The target was a TF-B3 domain-containing protein from Theobroma cacao, possibly a single domain of a longer chain. The binding site spanned strands and neighbouring loops and helices, mixing many charged side chains with a few nonpolar ones.

Target sequence: MREVFVKKVSTVKDKEKGLRISSKEGNLDLLPKGNCELRVQSESGELDLELIQADGDSCIIRGKGWRDFIRHYDLGATVTLYLDDNGSYKLQAGI

Starting minibinder, 70 residues: NNEEEDEWDEEDERAMNEMMDTIDALIDPDTPLSSIDKNSPAYKKFQAALKRYRALRKKLRALRKLKKLQ

Folding the sequences together gives this model.
């Protein structure tokens, strides 16, 4: 299981509008190229996250699935996306 | 962690924040991009915002390379 990104949710905008991710927070080559819906498994069940590829070194995670997941956590939570050996994505959050 | 190849400073962060603010004004967060008419003014402005961001990021990376050579 490989870490795709790790980022702290620091602002209300991160929760409501989307999480901005740069190559400082992870290996973005592990994400699909192009804009798409990213299917993930989480404690909230299976979710579709909207992935916007901003450029080669940055992206945005947003959409209804992101908001449904992150509303269960307070600011300061760290969000981690994993890619397993089967090519499935897993999303976790915790302090 | 390869920070030397993936430089990201306050100017990059500001550029991304400005792009996100533009997108947020154009597209409801709960509306999937796949459901938006690609010929709509909102979708075209969204694509323009991404294009502007990418151009600025490319410029910032080029400027950093020039600084290293001096």
């Amino acid at each position: 299981m490989r870490e795709v990104f790790v980022k702290k949710v620091s602002t209300v905008k991160d929760k409501e509008k989307g999480l901005r991710i740069s190559s400082k927070e992870g290996n973005l080559d592990l994400l699909p190229k192009g804009n798409c819906e990213l299917r993930v498994q989480s404690e909230s069940g299976e979710l579709d996250l909207e992935l916007i590829q901003a450029d080669g070194d940055s992206c945005i995670i947003r959409g209804k699935g992101w908001r449904d997941f992150i509303r269960h956590y307070d600011l300061g939570a760290t969000v981690t996306l994993y890619l397993d050996d089967n090519g499935s994505y897993k999303l976790q959050a915790g302090i | 962690n390869n920070e030397e190849e993936d430089e990201w400073d306050e100017e990059d962060e500001r550029a991304m924040n400005e792009m996100m603010d533009t997108i947020d004004a154009l597209i409801d967060p709960d509306t999937p991009l796949s459901s938006i008419d690609k010929n709509s003014p909102a979708y075209k402005k969204f694509q323009a915002a991404l294009k502007r961001y990418r151009a600025l990021r490319k410029k910032l990376r080029a400027l950093r390379k020039l600084k290293k050579l001096q």

All structures and binding outcomes described here were computed, and none was measured in an assay.

## Variant 1: T31N

Binder Thr31, in a loop, only grazed target Glu50. According to the prediction, the T31N variant bound far worse than the starting design, which remained the current lead. No reliable pose emerged. So slight a contact did not explain the loss; threonine may have helped shape the loop.

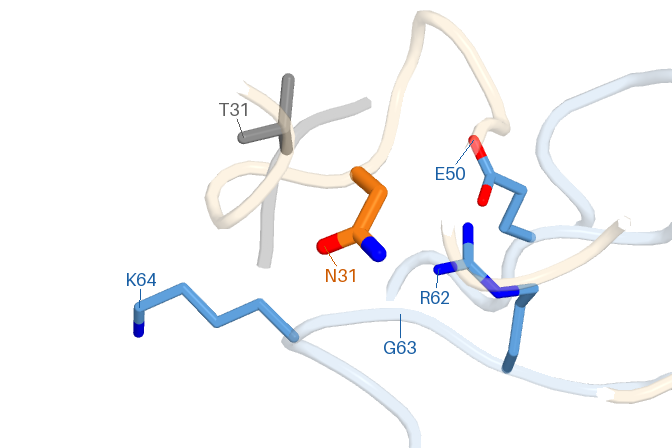
T31N laid onto the earlier pose near target Glu50, Arg62 and Lys64, with the old side chain gray, the new one orange and target residues blue. Each close-up shows one of several predicted models, with close polar atoms joined by dashes; only those that persist from model to model count as bonds in the text.

## Variant 2: M16F

Binder Met16, in helix 2, packed against target Arg20 and Ile60. In the model, M16F favored binding, and the variant became the current lead. Phe16 kept both partners, its rigid ring probably covering the isoleucine and the arginine's hydrocarbon stem more effectively. Elsewhere, binder Asp6 and Tyr53 gained hydrogen bonds to target Ser22 and Arg20, respectively, and binder Asp24 paired with target Lys17, while Tyr53 left target Ala54.

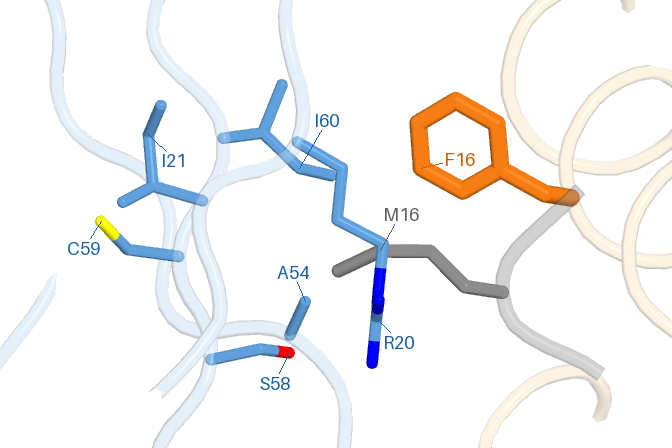
M16F with target Arg20 and Ile60.

## Variant 3: Y53Q

Binder Tyr53, in helix 3, hydrogen-bonded to target Arg20 and Asp55 and packed against the latter. Y53Q was expected to weaken binding greatly and was dropped. Gln53 scarcely reached Asp55, and new contacts elsewhere, with target Asn35 and Glu37, did not compensate. Glutamine can form hydrogen bonds but probably lacked the ring's reach and packing surface.

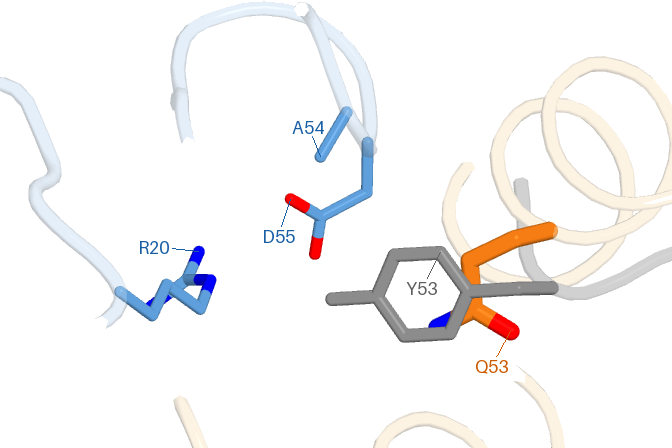
Y53Q with target Arg20, Ala54 and Asp55.

## Variant 4: D21E

Binder Asp21, in helix 2, formed a salt bridge with target Lys17. The binder carrying D21E roughly matched the current lead in predicted binding and was not kept. Glu21 had no persistent target contact, suggesting that the bridge contributed little, as is common for charge pairs exposed to water.

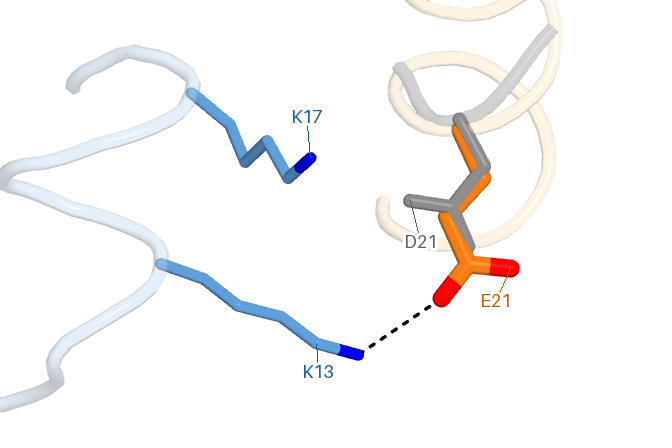
D21E with target Lys13 and Lys17.

## Variant 5: R57S

Binder Arg57, in helix 3, packed and formed a salt bridge with target Asp55, but lay near the like-charged target Arg20. With R57S in the sequence, computed affinity was essentially unchanged, and the current lead stood. Ser57 still packed against Asp55, while several other contacts shifted. Losing an attraction and a repulsion together may have evened out.

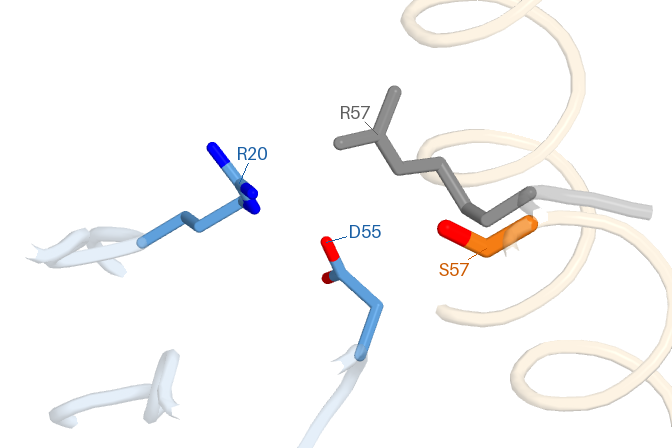
R57S with target Arg20 and Asp55.

## Variant 6: N1H

Binder Asn1, at the amino terminus, had no lasting contact with the target. The N1H variant was predicted to bind about as well as the current lead and was set aside. His1 likewise found no partner, consistent with a position outside the interface.

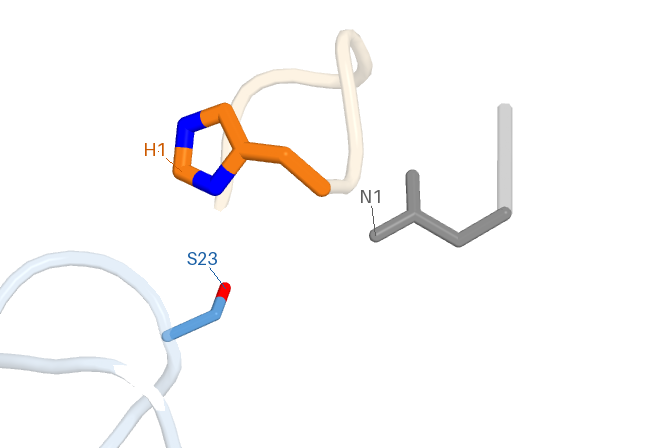
N1H near target Ser23, with the old binder laid onto the new pose.

## Variant 7: F16W

Binder Phe16 rested on target Arg20 and Ile60. Applied to the current lead, F16W disfavored modelled binding, so phenylalanine stayed. Trp16 kept those partners and added target Leu19, and binder Pro29 gained a backbone hydrogen bond with target Lys64. These additions did not account for the decline; the bulkier indole may have fitted less well into a space suited to phenylalanine.

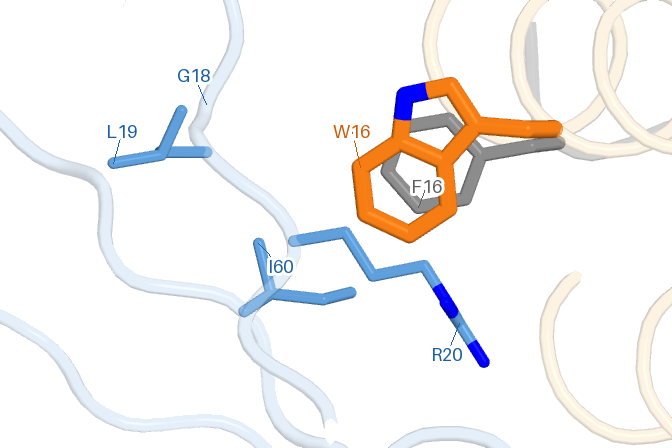
F16W with target Leu19, Arg20 and Ile60.

## Variant 8: D24S

Binder Asp24, in helix 2, formed salt bridges with target Lys17 and Arg62. D24S was expected to improve binding, and this variant became the current lead. Ser24 gave up the bridges and simply packed against Lys17. Meanwhile, binder Met20 and Leu33 gained packing on target Gly18 and Glu50, respectively, and binder Pro29 made a backbone hydrogen bond with target Lys64. A small neutral residue, easier to shield from water than a carboxylate, may have let the helix and following loop settle closer.

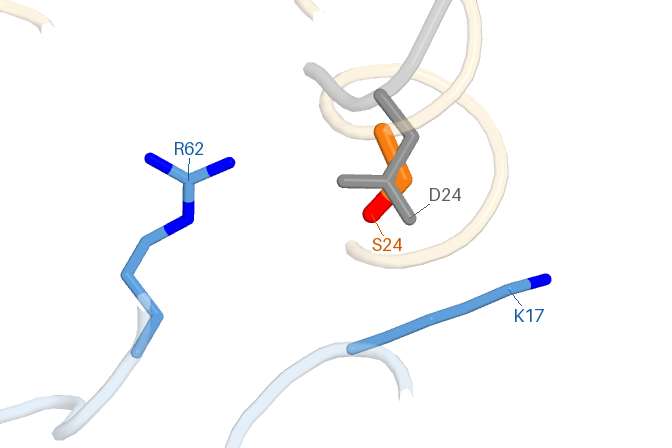
D24S with target Lys17 and Arg62.

## Variant 9: L33F

Binder Leu33, in the loop after helix 2, packed on target Glu50 and shared a backbone hydrogen bond with it. The binder bearing L33F underperformed the current lead in predicted binding and was discarded. Phe33 kept the hydrogen bond but packed on target Asn35 instead. Binder Leu50 and Arg54 lost their packing on target Ile52 and Ala54, respectively, suggesting that the larger ring displaced helix 3.

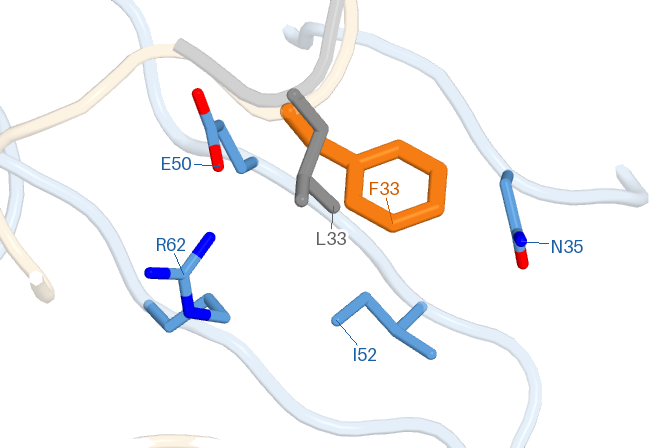
L33F with target Asn35, Glu50 and Ile52.

## Variant 10: D6E

Binder Asp6, in helix 1, formed a salt bridge with target Arg20, hydrogen-bonded to target Ser22 and Lys24, and packed on the latter, while lying near the like-charged target Asp55. Once D6E was introduced, predicted affinity stayed about level, and aspartate was retained. Glu6 lost Lys24 but preserved the other interactions, so the extra length seemed easily accommodated.

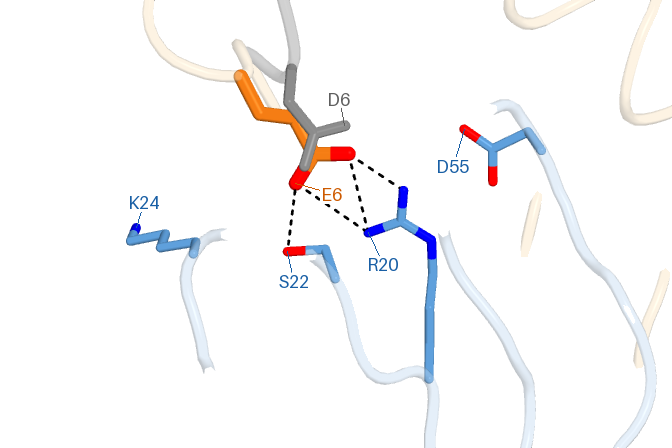
D6E with target Arg20, Ser22, Lys24 and Asp55.

## Variant 11: D6W

The next swap put tryptophan in place of binder Asp6, the partner of target Arg20, Ser22 and Lys24. According to the prediction, the D6W variant bound much like the current lead, which was kept. Trp6 packed on target Ser23 and Lys24, and both it and binder Glu5 hydrogen-bonded to Ser23. The salt bridge was evidently dispensable, perhaps offset by these contacts and by relief of the repulsion from target Asp55.

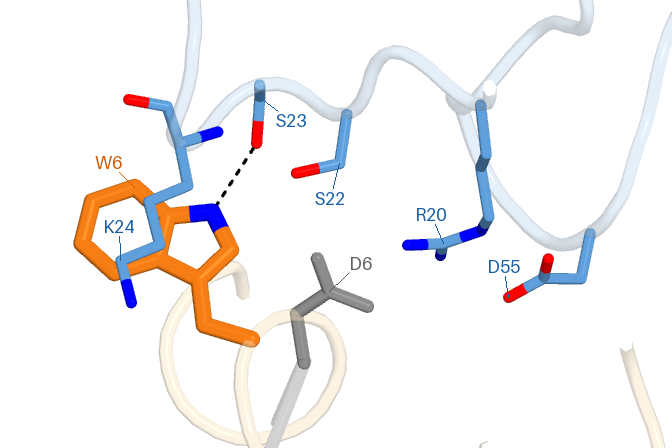
D6W with target Arg20, Ser22, Ser23 and Lys24.

## Variant 12: P29A

Binder Pro29, in the loop after helix 2, made a backbone-to-backbone hydrogen bond with target Lys64. In the calculation, P29A disfavored binding, and proline stayed. Ala29 packed on target Arg67 but lost that bond. Binder Asp28 gained a backbone hydrogen bond to target Arg62, while binder Met20 left target Gly18. Proline's restricted backbone had probably held the loop in a favorable shape.

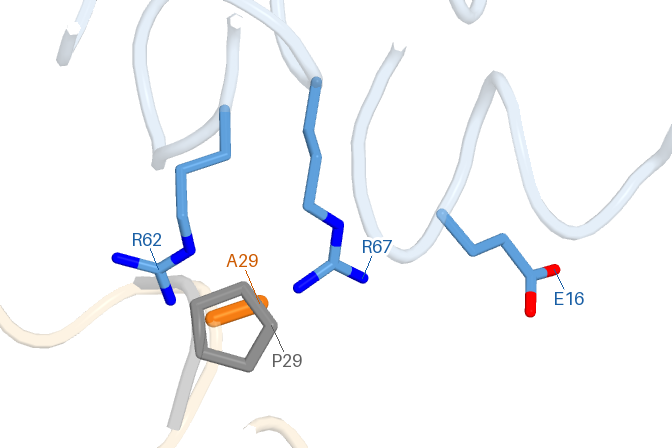
P29A with target Glu16, Arg62 and Arg67.

## Variant 13: D28Y

Binder Asp28, in the same loop, made only marginal contact with target Arg62. D28Y was expected to weaken binding sharply and was not adopted. The variant could not be placed on the target with confidence. The contacts offered no explanation, although aspartate often stabilizes turns by bonding to nearby backbone, a role tyrosine fills poorly.

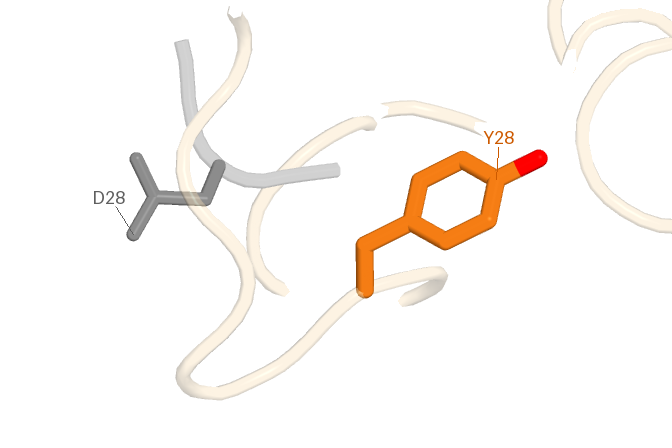
D28Y laid onto the earlier pose, with no target residue close enough to be drawn.

## Variant 14: S24T

Binder Ser24 lay against target Lys17. The binder with S24T was on a par with the current lead in modelled binding, and serine was retained. Thr24 packed on the same lysine, and binder Pro29 picked up target Arg67. The position appeared to accept either small, uncharged hydroxyl side chain.

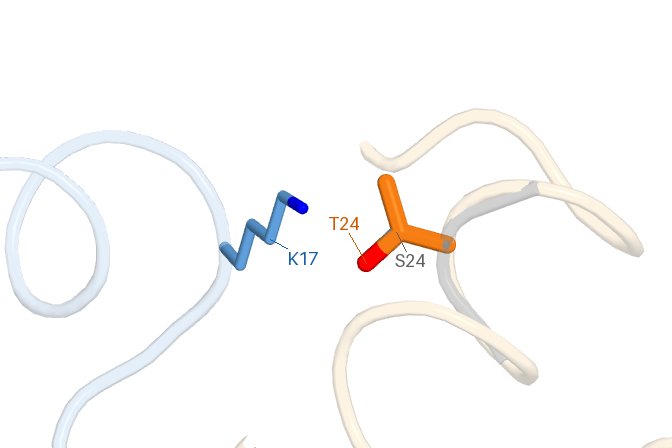
S24T with target Lys17.

## Variant 15: L33E

Binder Leu33 met target Glu50 through both packing and a backbone hydrogen bond. With L33E in place, computed affinity was far lower, and the swap was dropped. No dependable pose was found. A carboxylate beside Glu50 would probably have been repelled, besides removing a nonpolar surface. Together with L33F, this suggested a need for both moderate size and hydrophobic character.

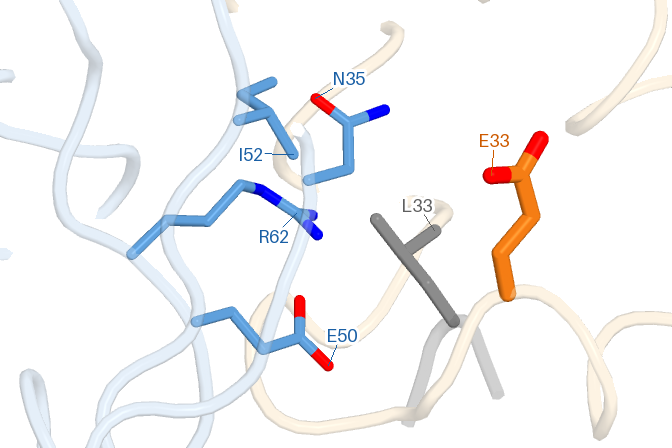
L33E laid onto the earlier pose near target Asn35, Glu50, Ile52 and Arg62.

## Variant 16: Y53K

In the current lead, binder Tyr53 packed against target Asp55 and hydrogen-bonded to it. The Y53K variant was predicted to bind far worse and was not carried forward. It yielded no convincing pose. Lysine might have paired with Asp55, but would also have brought positive charge near target Arg20. As with glutamine, loss of the aromatic ring was a likely cause.

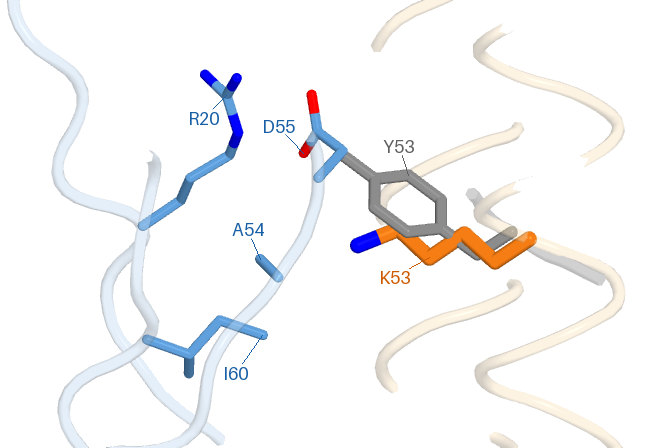
Y53K laid onto the earlier pose near target Arg20, Asp55 and Ile60.

## Variant 17: M20L

Binder Met20, in helix 2, packed on target Lys17, Gly18 and Ile60. Applied to the current lead, M20L was about neutral for predicted binding, so methionine stayed. Leu20 kept Lys17 and Gly18 but lost Ile60, which binder Met19 now touched, while binder Leu33 reached target Ile52. Neighbouring nonpolar residues apparently made up for the shorter side chain.

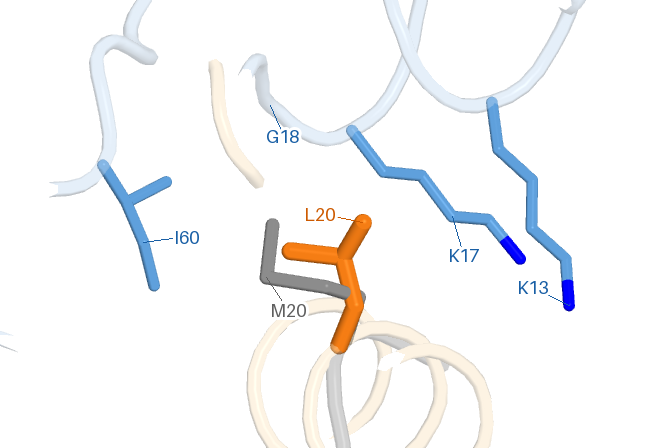
M20L with target Lys17, Gly18 and Ile60.

## Final design and target preferences

The best design carried M16F and D24S. It was predicted to bind far better than the starting design, with a confidently modelled interface.

Final sequence: NNEEEDEWDEEDERAFNEMMDTISALIDPDTPLSSIDKNSPAYKKFQAALKRYRALRKKLRALRKLKKLQ

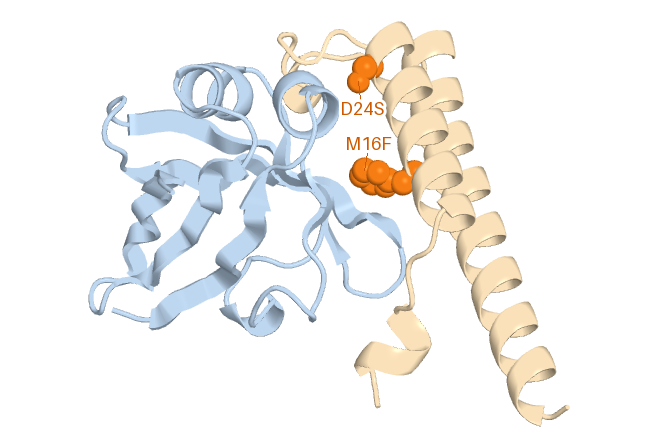
The final complex, with the target pale blue, the binder pale orange and side chains that differ from the start as orange spheres.

On binder helix 2, the predictions favored phenylalanine at position 16, over target Arg20 and Ile60, methionine or leucine at 20, and serine or threonine at 24, against target Lys17. In the following loop they favored keeping Asp28, Pro29 and Leu33, and Thr31 as well, even though Asp28 and Thr31 hardly touched the target. On helix 3 they favored Tyr53 against target Asp55. Binder Phe46 and Leu50 on target Ile52, and the salt bridges from binder Asp30 and Arg61 to target Arg67 and Asp55, respectively, also belonged to the interface but went untested.

The predictions argued against oversized rings at binder positions 16 and 33, acidic residues at 24 and 33, and flexible polar replacements for Tyr53. Salt bridges from binder positions 6, 21 and 57 could each be lost with little computed effect. Despite the target's many charges, the predictions favored well-fitted packing and a preserved loop over additional charge pairs.